Student: I'm puzzling over a surface that asks for two things at once. The target is beta-phosphoglucomutase from Chitinophagaceae, and at this site nonpolar residues (Leu155, Ala159, Leu160, Pro165) sit beside charged and polar ones (Lys146, Asp150, Glu152, Asn164). A binder has to cover the first group without stranding the second.
The target chain: MTIKKMKPAAVIFDLDGTLIDNNAYHIEAWKVFHDKINRPFSAEEYKTVFNGKINRDIFNYIFQKELPDADIDRYTEEKESLYRQLYAPHIQMIPGLTQLLDALMQAAIPMAIATSGLPANIEFMFDHLPIRKYFEVIVDATQIKKGKPDPEIFLTAAALMHANPAFCIAFEDSVAGVMSAKNAGMKVVALTTTHAQDDFNDPDLVIKDYSNLSIERLLEMINK
My starting nanobody, numbered sequentially along the chain: QVKLEESGGGLVQAGRSLRLSCAASEHLSTFGLMGWFRQAPGKERESVAVILSDDDRISYADSVKGRFTISRDNAKKTLYLQMNSLKPEDTAVYYCAAVGLGPYARLSWGQGTQVTVSS

Modelled complex:
């Protein structure tokens, strides 16, 4: 047995704002939704209330009550289909992501997705970007009862990866998501695709994109 | 489907100890992960201690290291949390959690047990 540097047991990525820089298109879809119901909406409300949350939580907040599943499903389809339409001609990976994914795969470090998004949005991304092969586990909003910042989604991903959360690294762009991963007991890298560095509560590392992030840096985070 | 029942909470003076128990309806070998989490008033639920399928892979929150010990008894299907040197900031509802094995693993929570630490 050795006490030398250990690899991460798993690396777990959020999707929106973390693999793809798409939150501006979610904001636009939410603006259209809000216009239809005559409710004001702003990018600031998205960043502080919606970002990183599951749609049930968002619609319950918008309508100030617990909505029936049928209403959640209907509103979700309306908003998310518009998001996919708006984003389709622009979809691309965040800079440097492919190099990091290749390095993690070559090092035999398992990878997962933990997203507040739904299967249709996940399939939309995989239909446009050839990155499905990197992810052993995908946890989406249908597999959890409590959304971020509750730790459930990251704990579920860690368990499916057979990984102790203390040796996992999570990548997130949302305040709720960083809190969720921290509450799960993980090391967290925050991306500034949506929020400024000072908006986050105690991430272990903050990056703009993946261009200058090395696997050695991730090793240092786990072994610190 | 999986049932987790916590016990052992209560009111206790700072500096004293409590032992929490979590009885599972299934043999503990059916879980890939078990742990203790807590939720203080007005805060989010947070990790306290996590154990994977063996005792060598245990982790603790920094705030409880050296004071709390997670353990399990497979014969009794029970997870424990020994809480020593309790502080008022340990006051929370404590939840037992378990995640099953397999591709459709689901996170199960107990109902929670209140721990109140008075100064």
């Amino acid at each position: 047995m050795t006490i030398k540097k250990m690899k991460p047991a798993a690396v777990i990525f959020d999707l929106d704002g973390t693999l793809i820089d798409n939150n501006a298109y979610h904001i636009e879809a939410w603006k259209v939704f809000h216009d239809k119901i005559n409710r004001p909406f702003s990018a600031e409300e998205y960043k502080t209330v919606f970002n990183g949350k599951i749609n049930r939580d968002i619609f319950n907040y918008i309508f100030q009550k617990e909505l029936p599943d049928a209403d959640i499903d209907r509103y979700t389809e309306e908003k998310e289909s518009l998001y996919r339409q708006l984003y389709a001609p622009h979809i691309q990976m965040i800079p440097g992501l492919t190099q990091l994914l290749d390095a993690l795969m070559q090092a035999a470090i398992p990878m997962a997705i933990a997203t507040s998004g739904l299967p249709a949005n996940i399939e939309f991304m995989f239909d446009h970007l050839p990155i499905r092969k990197y992810f052993e586990v995908i946890v989406d909003a249908t597999q959890i009862k409590k959304g971020k910042p509750d730790p459930e989604i990251f704990l579920t991903a860690a368990a499916l990866m057979h990984a102790n959360p203390a040796f996992c690294i999570a990548f997130e762009d949302s305040v709720a998501g960083v809190m969720s991963a921290k509450n799960a007991g993980m090391k967290v890298v925050a991306l500034t695709t949506t929020h400024a560095q000072d908006d986050f509560n105690d991430p272990d590392l903050v990056i703009k994109d993946y261009s200058n992030l090395s696997i050695e840096r991730l090793l240092e985070m786990i072994n610190k | 489907q999986v049932k987790l029942e916590e016990s052992g909470g209560g009111l206790v003076q700072a500096g004293r100890s409590l032992r929490l128990s979590c009885a599972a309806s299934e043999h503990l070998s059916t879980f890939g992960l078990m742990g203790w989490f807590r939720q203080a008033p007005g805060k989010e639920r947070e990790s306290v201690a996590v154990i994977l399928s063996d005792d060598d892979r245990i982790s603790y929150a920094d705030s409880v290291k050296g004071r709390f010990t997670i353990s399990r008894d497979n014969a009794k299907k029970t997870l424990y949390l020994q809480m020593n040197s309790l502080k008022p900031e340990d006051t929370a509802v404590y939840y037992c959690a378990a995640v099953g094995l397999g591709p459709y693993a689901r996170l199960s929570w107990g109902q929670g047990t209140q721990v109140t630490v008075s100064s």

Tutor: One caution: everything here, complexes and binding outcomes alike, is predicted by computer modelling, not measured. In the starting model, the binder's framework residue Arg45 forms a salt bridge with the target's Asp150, and its loops cover the nonpolar patch. Each mutant is compared with the parent sequence, meaning the best design so far.

Student: Would ordering Leu52Ile, Ser59Thr and Val99Leu together give me a better binder? In CDR2, Leu52 rests against the target's Ala163 and Asn164, and Ser59 hydrogen-bonds to Asn164. In CDR3, Val99 covers Ala159.

Tutor: No, a worse binder is predicted, so the parent sequence stays. The model doesn't settle on a reliable placement, so there are no new contacts to read. All three swaps are conservative, and nothing here shows which one costs the most.

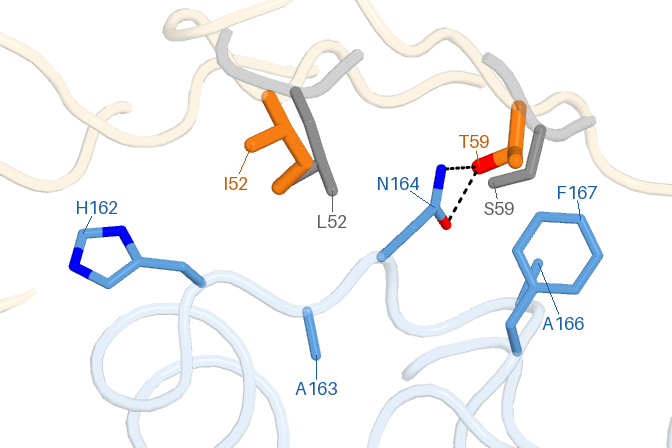
Leu52Ile and Ser59Thr in close-up, with the old side chains gray, the new ones orange and target residues including Ala163 and Asn164 blue. Dashes in these pictures mark polar contacts in a single prediction; the discussion ignores those that don't recur across predictions.

Student: Would a Leu33Lys, Ile58Asn mutant be preferred? Leu33, in CDR1, sits on the target's Pro165, while Ile58, in CDR2, only grazes Asn164.

Tutor: No, the parent sequence is predicted to bind better. Again the modelled complex is too uncertain to give contacts. Lysine would put a charge where leucine met a nonpolar surface, which may be part of the cost, though the asparagine swap came along with it.

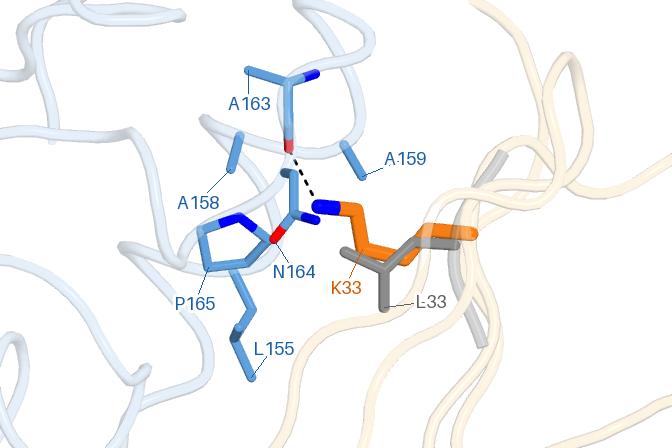
Leu33Lys in close-up, near the target's Leu155, Ala159 and Pro165.

Student: Does Val50Leu with Arg57Trp represent an improvement? Both are CDR2 positions making slight contact: Val50 with the target's Asn164 and Pro165, Arg57 with His162 and Asn164.

Tutor: No, a predicted regression. The mutant's pose is unreliable, and the old contacts were so light that they don't explain the loss.

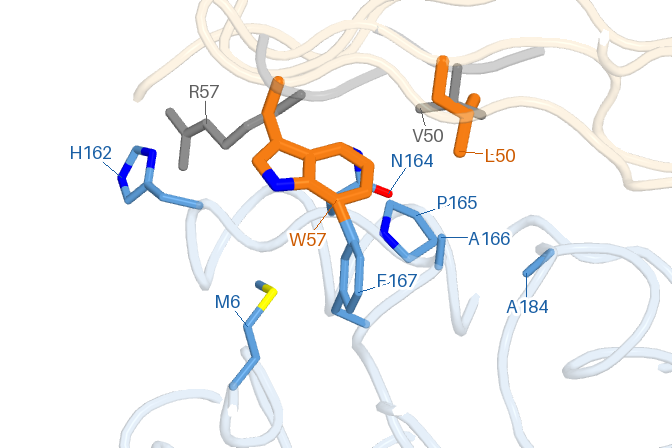
Arg57Trp and Val50Leu in close-up, near the target's His162, Asn164, Pro165 and Phe167.

Student: Any binding benefit from Leu101Asp? That CDR3 leucine just brushes the target's His162.

Tutor: None; it's a predicted liability. No dependable pose emerges for the aspartate, and so faint a starting contact gives no clear reason for the drop.

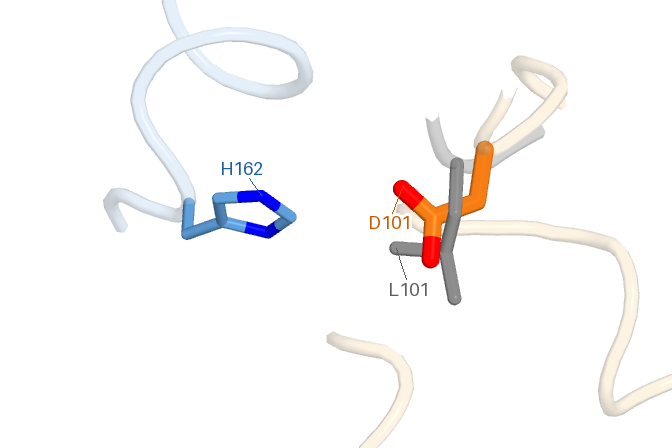
Leu101Asp in close-up, beside the target's His162.

Student: Are Pro103Ser, Ala105Arg and Leu107Phe, all in CDR3, harmful or helpful as a set? Pro103 lightly touches the target's Leu160, Ala105 lightly touches Thr156 and Leu160, and Leu107 lies against Glu152.

Tutor: Harmful, according to the prediction. The model can't place this mutant with confidence. Two of the swaps add considerable bulk, which may be hard to accommodate, but the trial can't divide the blame.

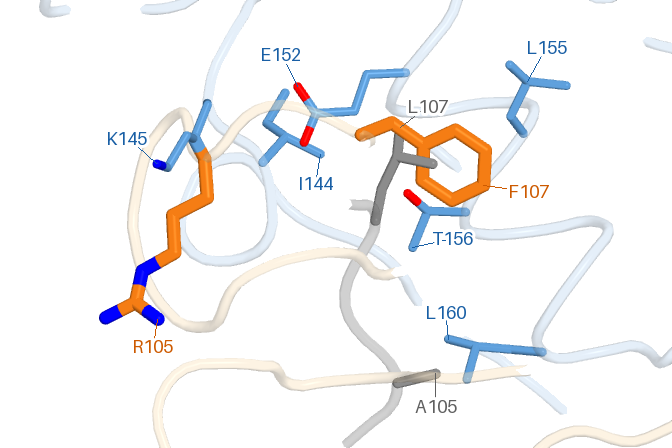
Leu107Phe and Ala105Arg in close-up, near the target's Glu152, Leu155, Thr156 and Leu160.

Student: Do Leu33Glu, Val99Leu and Arg106Phe weaken or strengthen the grip? Leu33 still covers Pro165 and Val99 still covers Ala159. Arg106, in CDR3, has its positive charge close to the target's Lys145.

Tutor: They weaken it, by prediction. Arg106Phe removes a like-charge pairing, yet the set still loses, and without a trustworthy pose we can't say which swap is responsible.

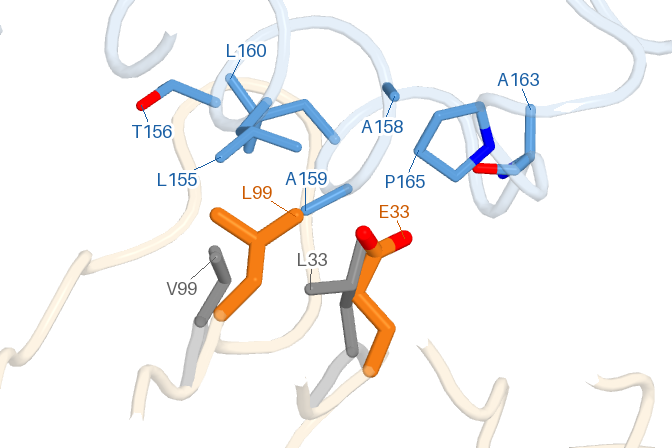
Leu33Glu and Val99Leu laid onto the earlier design's pose, near the target's Leu155, Ala159 and Pro165.

Student: Would ordering Ser59Tyr by itself give me a better binder? The serine has that hydrogen bond to the target's Asn164.

Tutor: No, a worse one is expected. The tyrosine has no settled position in the model. It is far larger than serine, so crowding is a plausible reason, though only an inference.

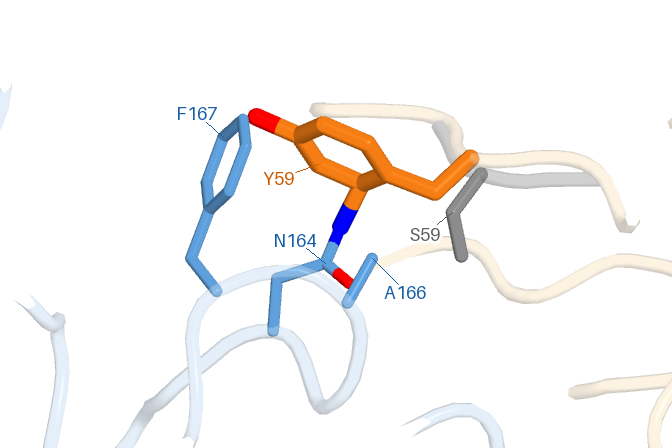
Ser59Tyr in close-up, near the target's Asn164, Ala166 and Phe167.

Student: And Leu33Glu alone, giving up the leucine's contact with Pro165: would that be preferred over the parent sequence?

Tutor: No, the parent sequence is predicted to bind better. This isolates the swap: glutamate at 33 is enough to cost binding in the model, even without a confident pose. Putting a negative charge against a nonpolar patch is the likely problem.

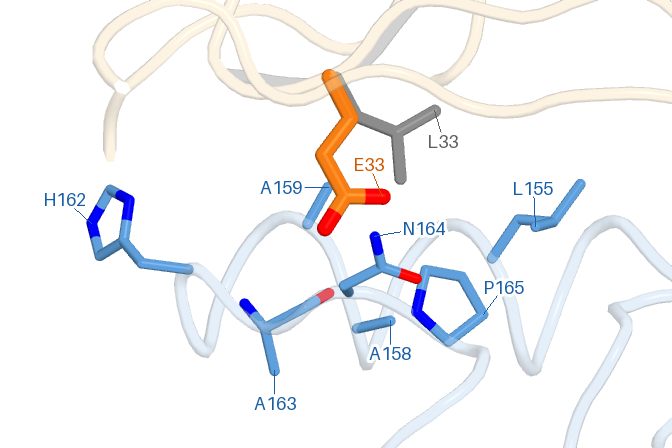
Leu33Glu laid onto the earlier design's pose, near the target's Leu155, Ala159 and Pro165.

Student: Does Leu107Val represent an improvement? The leucine lies against the target's Glu152.

Tutor: Yes, and a large one by prediction, so Leu107Val joins the parent sequence. Val107 keeps the Glu152 contact and adds Leu155. Nearby, the binder's Arg106 side chain now hydrogen-bonds to the backbone of Thr142 and rests on Gln143. Perhaps the smaller nonpolar side chain lets the loop sit better.

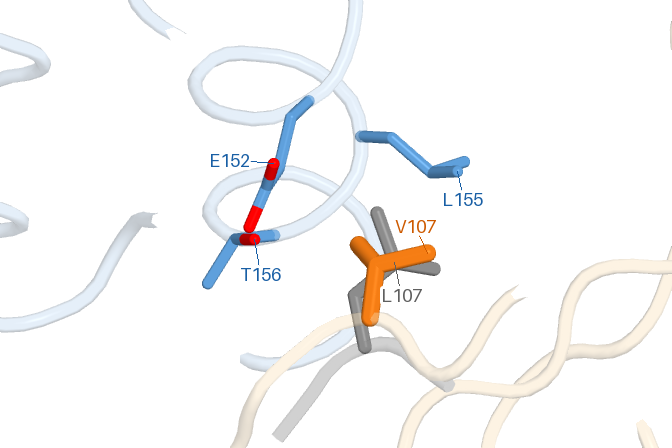
Leu107Val in close-up, near the target's Glu152, Leu155 and Thr156.

Student: With Val107 in place, is there any benefit from Leu33Glu? Leu33 now touches the target's Leu155, Ala159 and Pro165.

Tutor: None; it's a severe predicted liability. The confident pose disappears. Leu33 now has more nonpolar contact to lose, which fits a charge being so costly here.

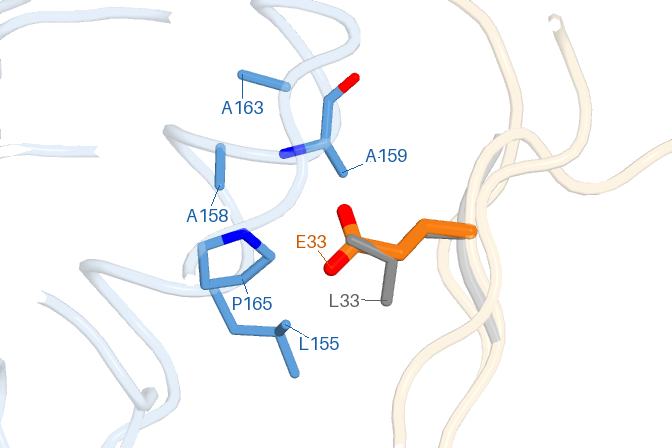
Leu33Glu laid onto the pose of the design carrying Val107, near the target's Leu155, Ala159 and Pro165.

Student: Are Gly32Tyr, Arg57Glu and Leu101Lys harmful or helpful together? Gly32, in CDR1, has no steady target contact, Arg57 grazes Asn164, and Leu101 grazes His162.

Tutor: Helpful, by a plain predicted margin, and all three are carried forward. Tyr32 covers the target's Ala159, Leu160 and His162, and Glu57 meets Phe167, while Lys101 touches nothing steadily. In CDR3, Tyr104 reaches Gln143, and Ala105 packs on Thr156 and hydrogen-bonds to it through its own backbone, though Arg106 leaves Gln143. Tyrosine's broad aromatic side chain probably suits the nonpolar patch, but the credit belongs to the set.

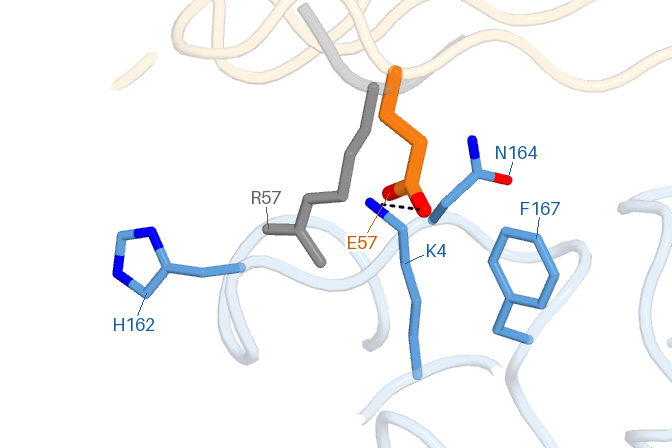
Arg57Glu in close-up, near the target's His162, Asn164 and Phe167.

Student: Do Leu52Ile, Ile58Asn and Ser59His weaken or strengthen this new parent's grip? Leu52 still rests on Ala163 and Asn164, Ile58 grazes Asn164, and Ser59 hydrogen-bonds to it.

Tutor: They weaken it, and the predicted loss is large. The model no longer gives a reliable pose. Three neighbouring CDR2 residues change at once around Asn164, so the damage can't be assigned to any one.

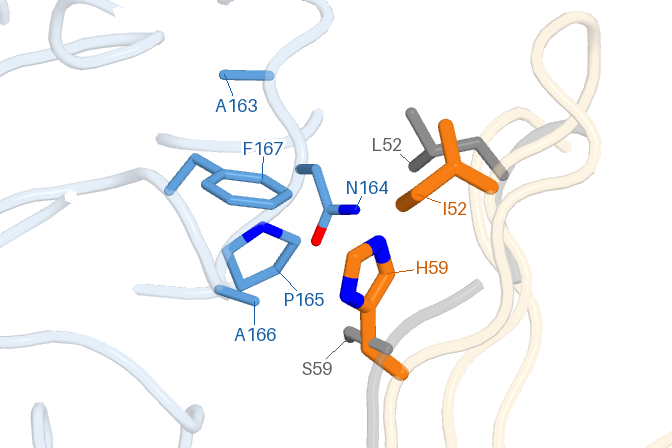
Ser59His and Leu52Ile in close-up, near the target's Ala163, Asn164 and Phe167.

Student: Would ordering Thr30Ser plus Ala105Gly give me a better binder? Thr30, in CDR1, has no steady contact. Ala105 packs on the target's Thr156 and Leu160, with its backbone hydrogen bond to Thr156.

Tutor: Yes, a better binder is predicted, and both swaps are kept. Ser30 still touches nothing steadily, and Gly105 only skims Thr156 and Leu160. The gains lie elsewhere: Leu33 reaches Leu155 and Arg45 reaches Pro151, although Glu44 comes near the like-charged Asp150. Glycine's small size may let the binder settle closer, but the two swaps weren't separated.

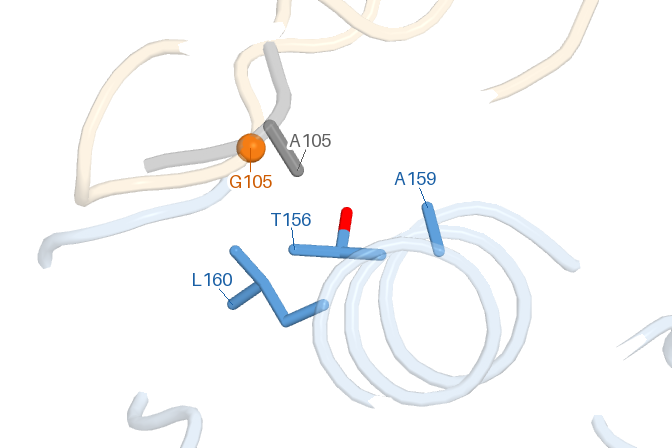
Ala105Gly in close-up, near the target's Thr156, Ala159 and Leu160.

Student: Would a Val99Phe mutant be preferred? Val99 now packs on the target's Leu155 and Ala159.

Tutor: No, the parent sequence is predicted to bind better. Phe99 keeps both contacts and adds Thr156, yet Leu33 trades Leu155 for Pro165, and the framework's Phe37 loses Pro151. The larger ring may be disturbing its neighbours.

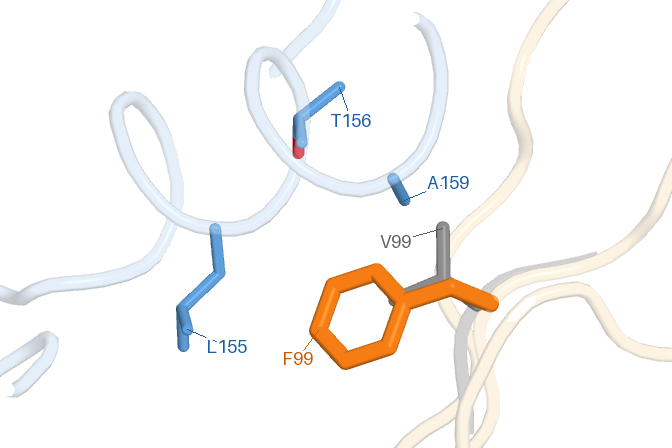
Val99Phe in close-up, near the target's Leu155, Thr156 and Ala159.

Student: Does Arg106Gln represent an improvement? By now Arg106 has no steady target contact.

Tutor: No; predicted binding is neither better nor worse, so the parent sequence stays. Gln106 barely reaches Lys145. Gly105 regains a backbone hydrogen bond to Thr156, while Arg45 loses Pro151 and Glu46 loses Asn183. Those mixed changes fit a neutral result.

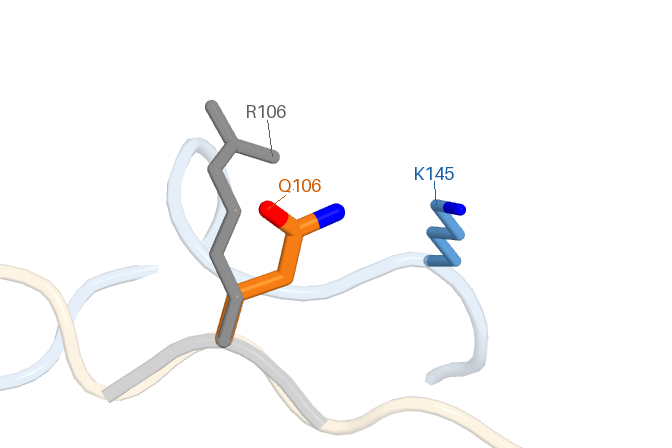
Arg106Gln in close-up, beside the target's Lys145.

Student: Any benefit from Ser59Gly? It would remove the side chain that hydrogen-bonds to Asn164.

Tutor: Yes, a plain predicted benefit, and the swap is kept. Gly59 only brushes Asn164 and Ala166, but Val50 now hydrogen-bonds to Asn164 through its backbone and packs on Asn164 and Pro165. Removing bulk at 59 may let this strand of the binder come closer.

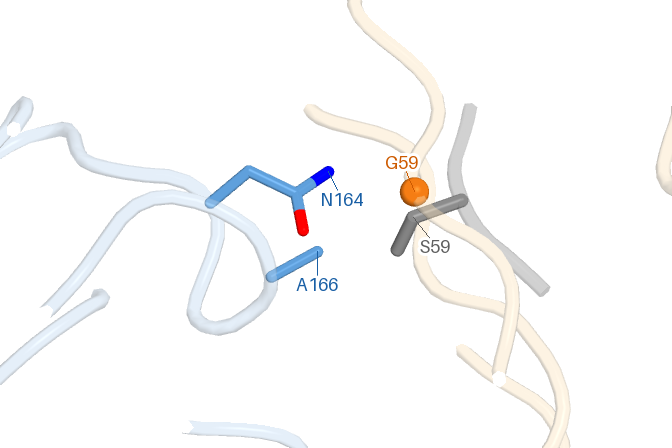
Ser59Gly in close-up, near the target's Asn164 and Ala166.

Student: So which design comes out on top?

Tutor: This last one, predicted to be far better than the start. It carries Thr30Ser, Gly32Tyr, Arg57Glu, Ser59Gly, Leu101Lys, Ala105Gly and Leu107Val.
The best design: QVKLEESGGGLVQAGRSLRLSCAASEHLSSFYLMGWFRQAPGKERESVAVILSDDDEIGYADSVKGRFTISRDNAKKTLYLQMNSLKPEDTAVYYCAAVGKGPYGRVSWGQGTQVTVSS

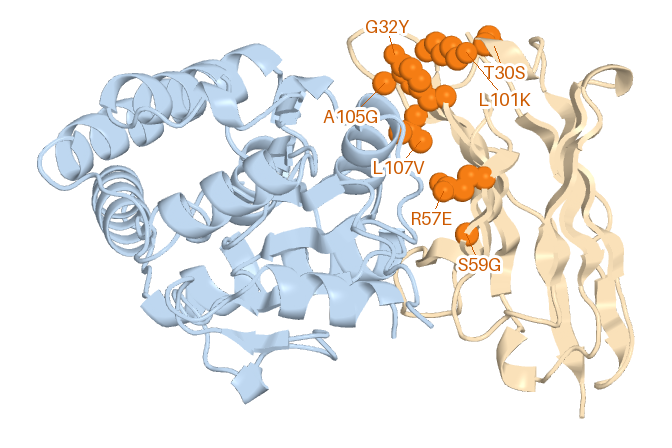
The whole complex, target pale blue and binder pale orange, with the side chains that differ from the start as orange spheres.

Student: What does this target want from a binder, then?

Tutor: The predictions favor nonpolar side chains facing Leu155, Ala159 and Pro165. Keep leucine at 33: glutamate alone fails there twice, and lysine fails in company. Keep valine at 99, since phenylalanine alone loses and leucine loses only in sets. At 107, valine clearly beats leucine. Tyr32 looks useful over Ala159 and Leu160, though it arrived with Glu57 and Lys101.

Around Asn164, small is favored at 59: glycine wins, tyrosine loses, and threonine and histidine lose in sets. Leu52 is best left alone, although isoleucine was never tested by itself. Gly105 also looks favorable, with the doubt that Ser30 came with it. Position 106 tolerates arginine or glutamine equally.

On the charged side, Arg45 keeps its salt bridge with Asp150, and Phe37 covers Pro151 and Leu155. Neither was varied, so their importance is inferred from contacts alone. Above all, avoid charge at 33 and added bulk at 59 or 99.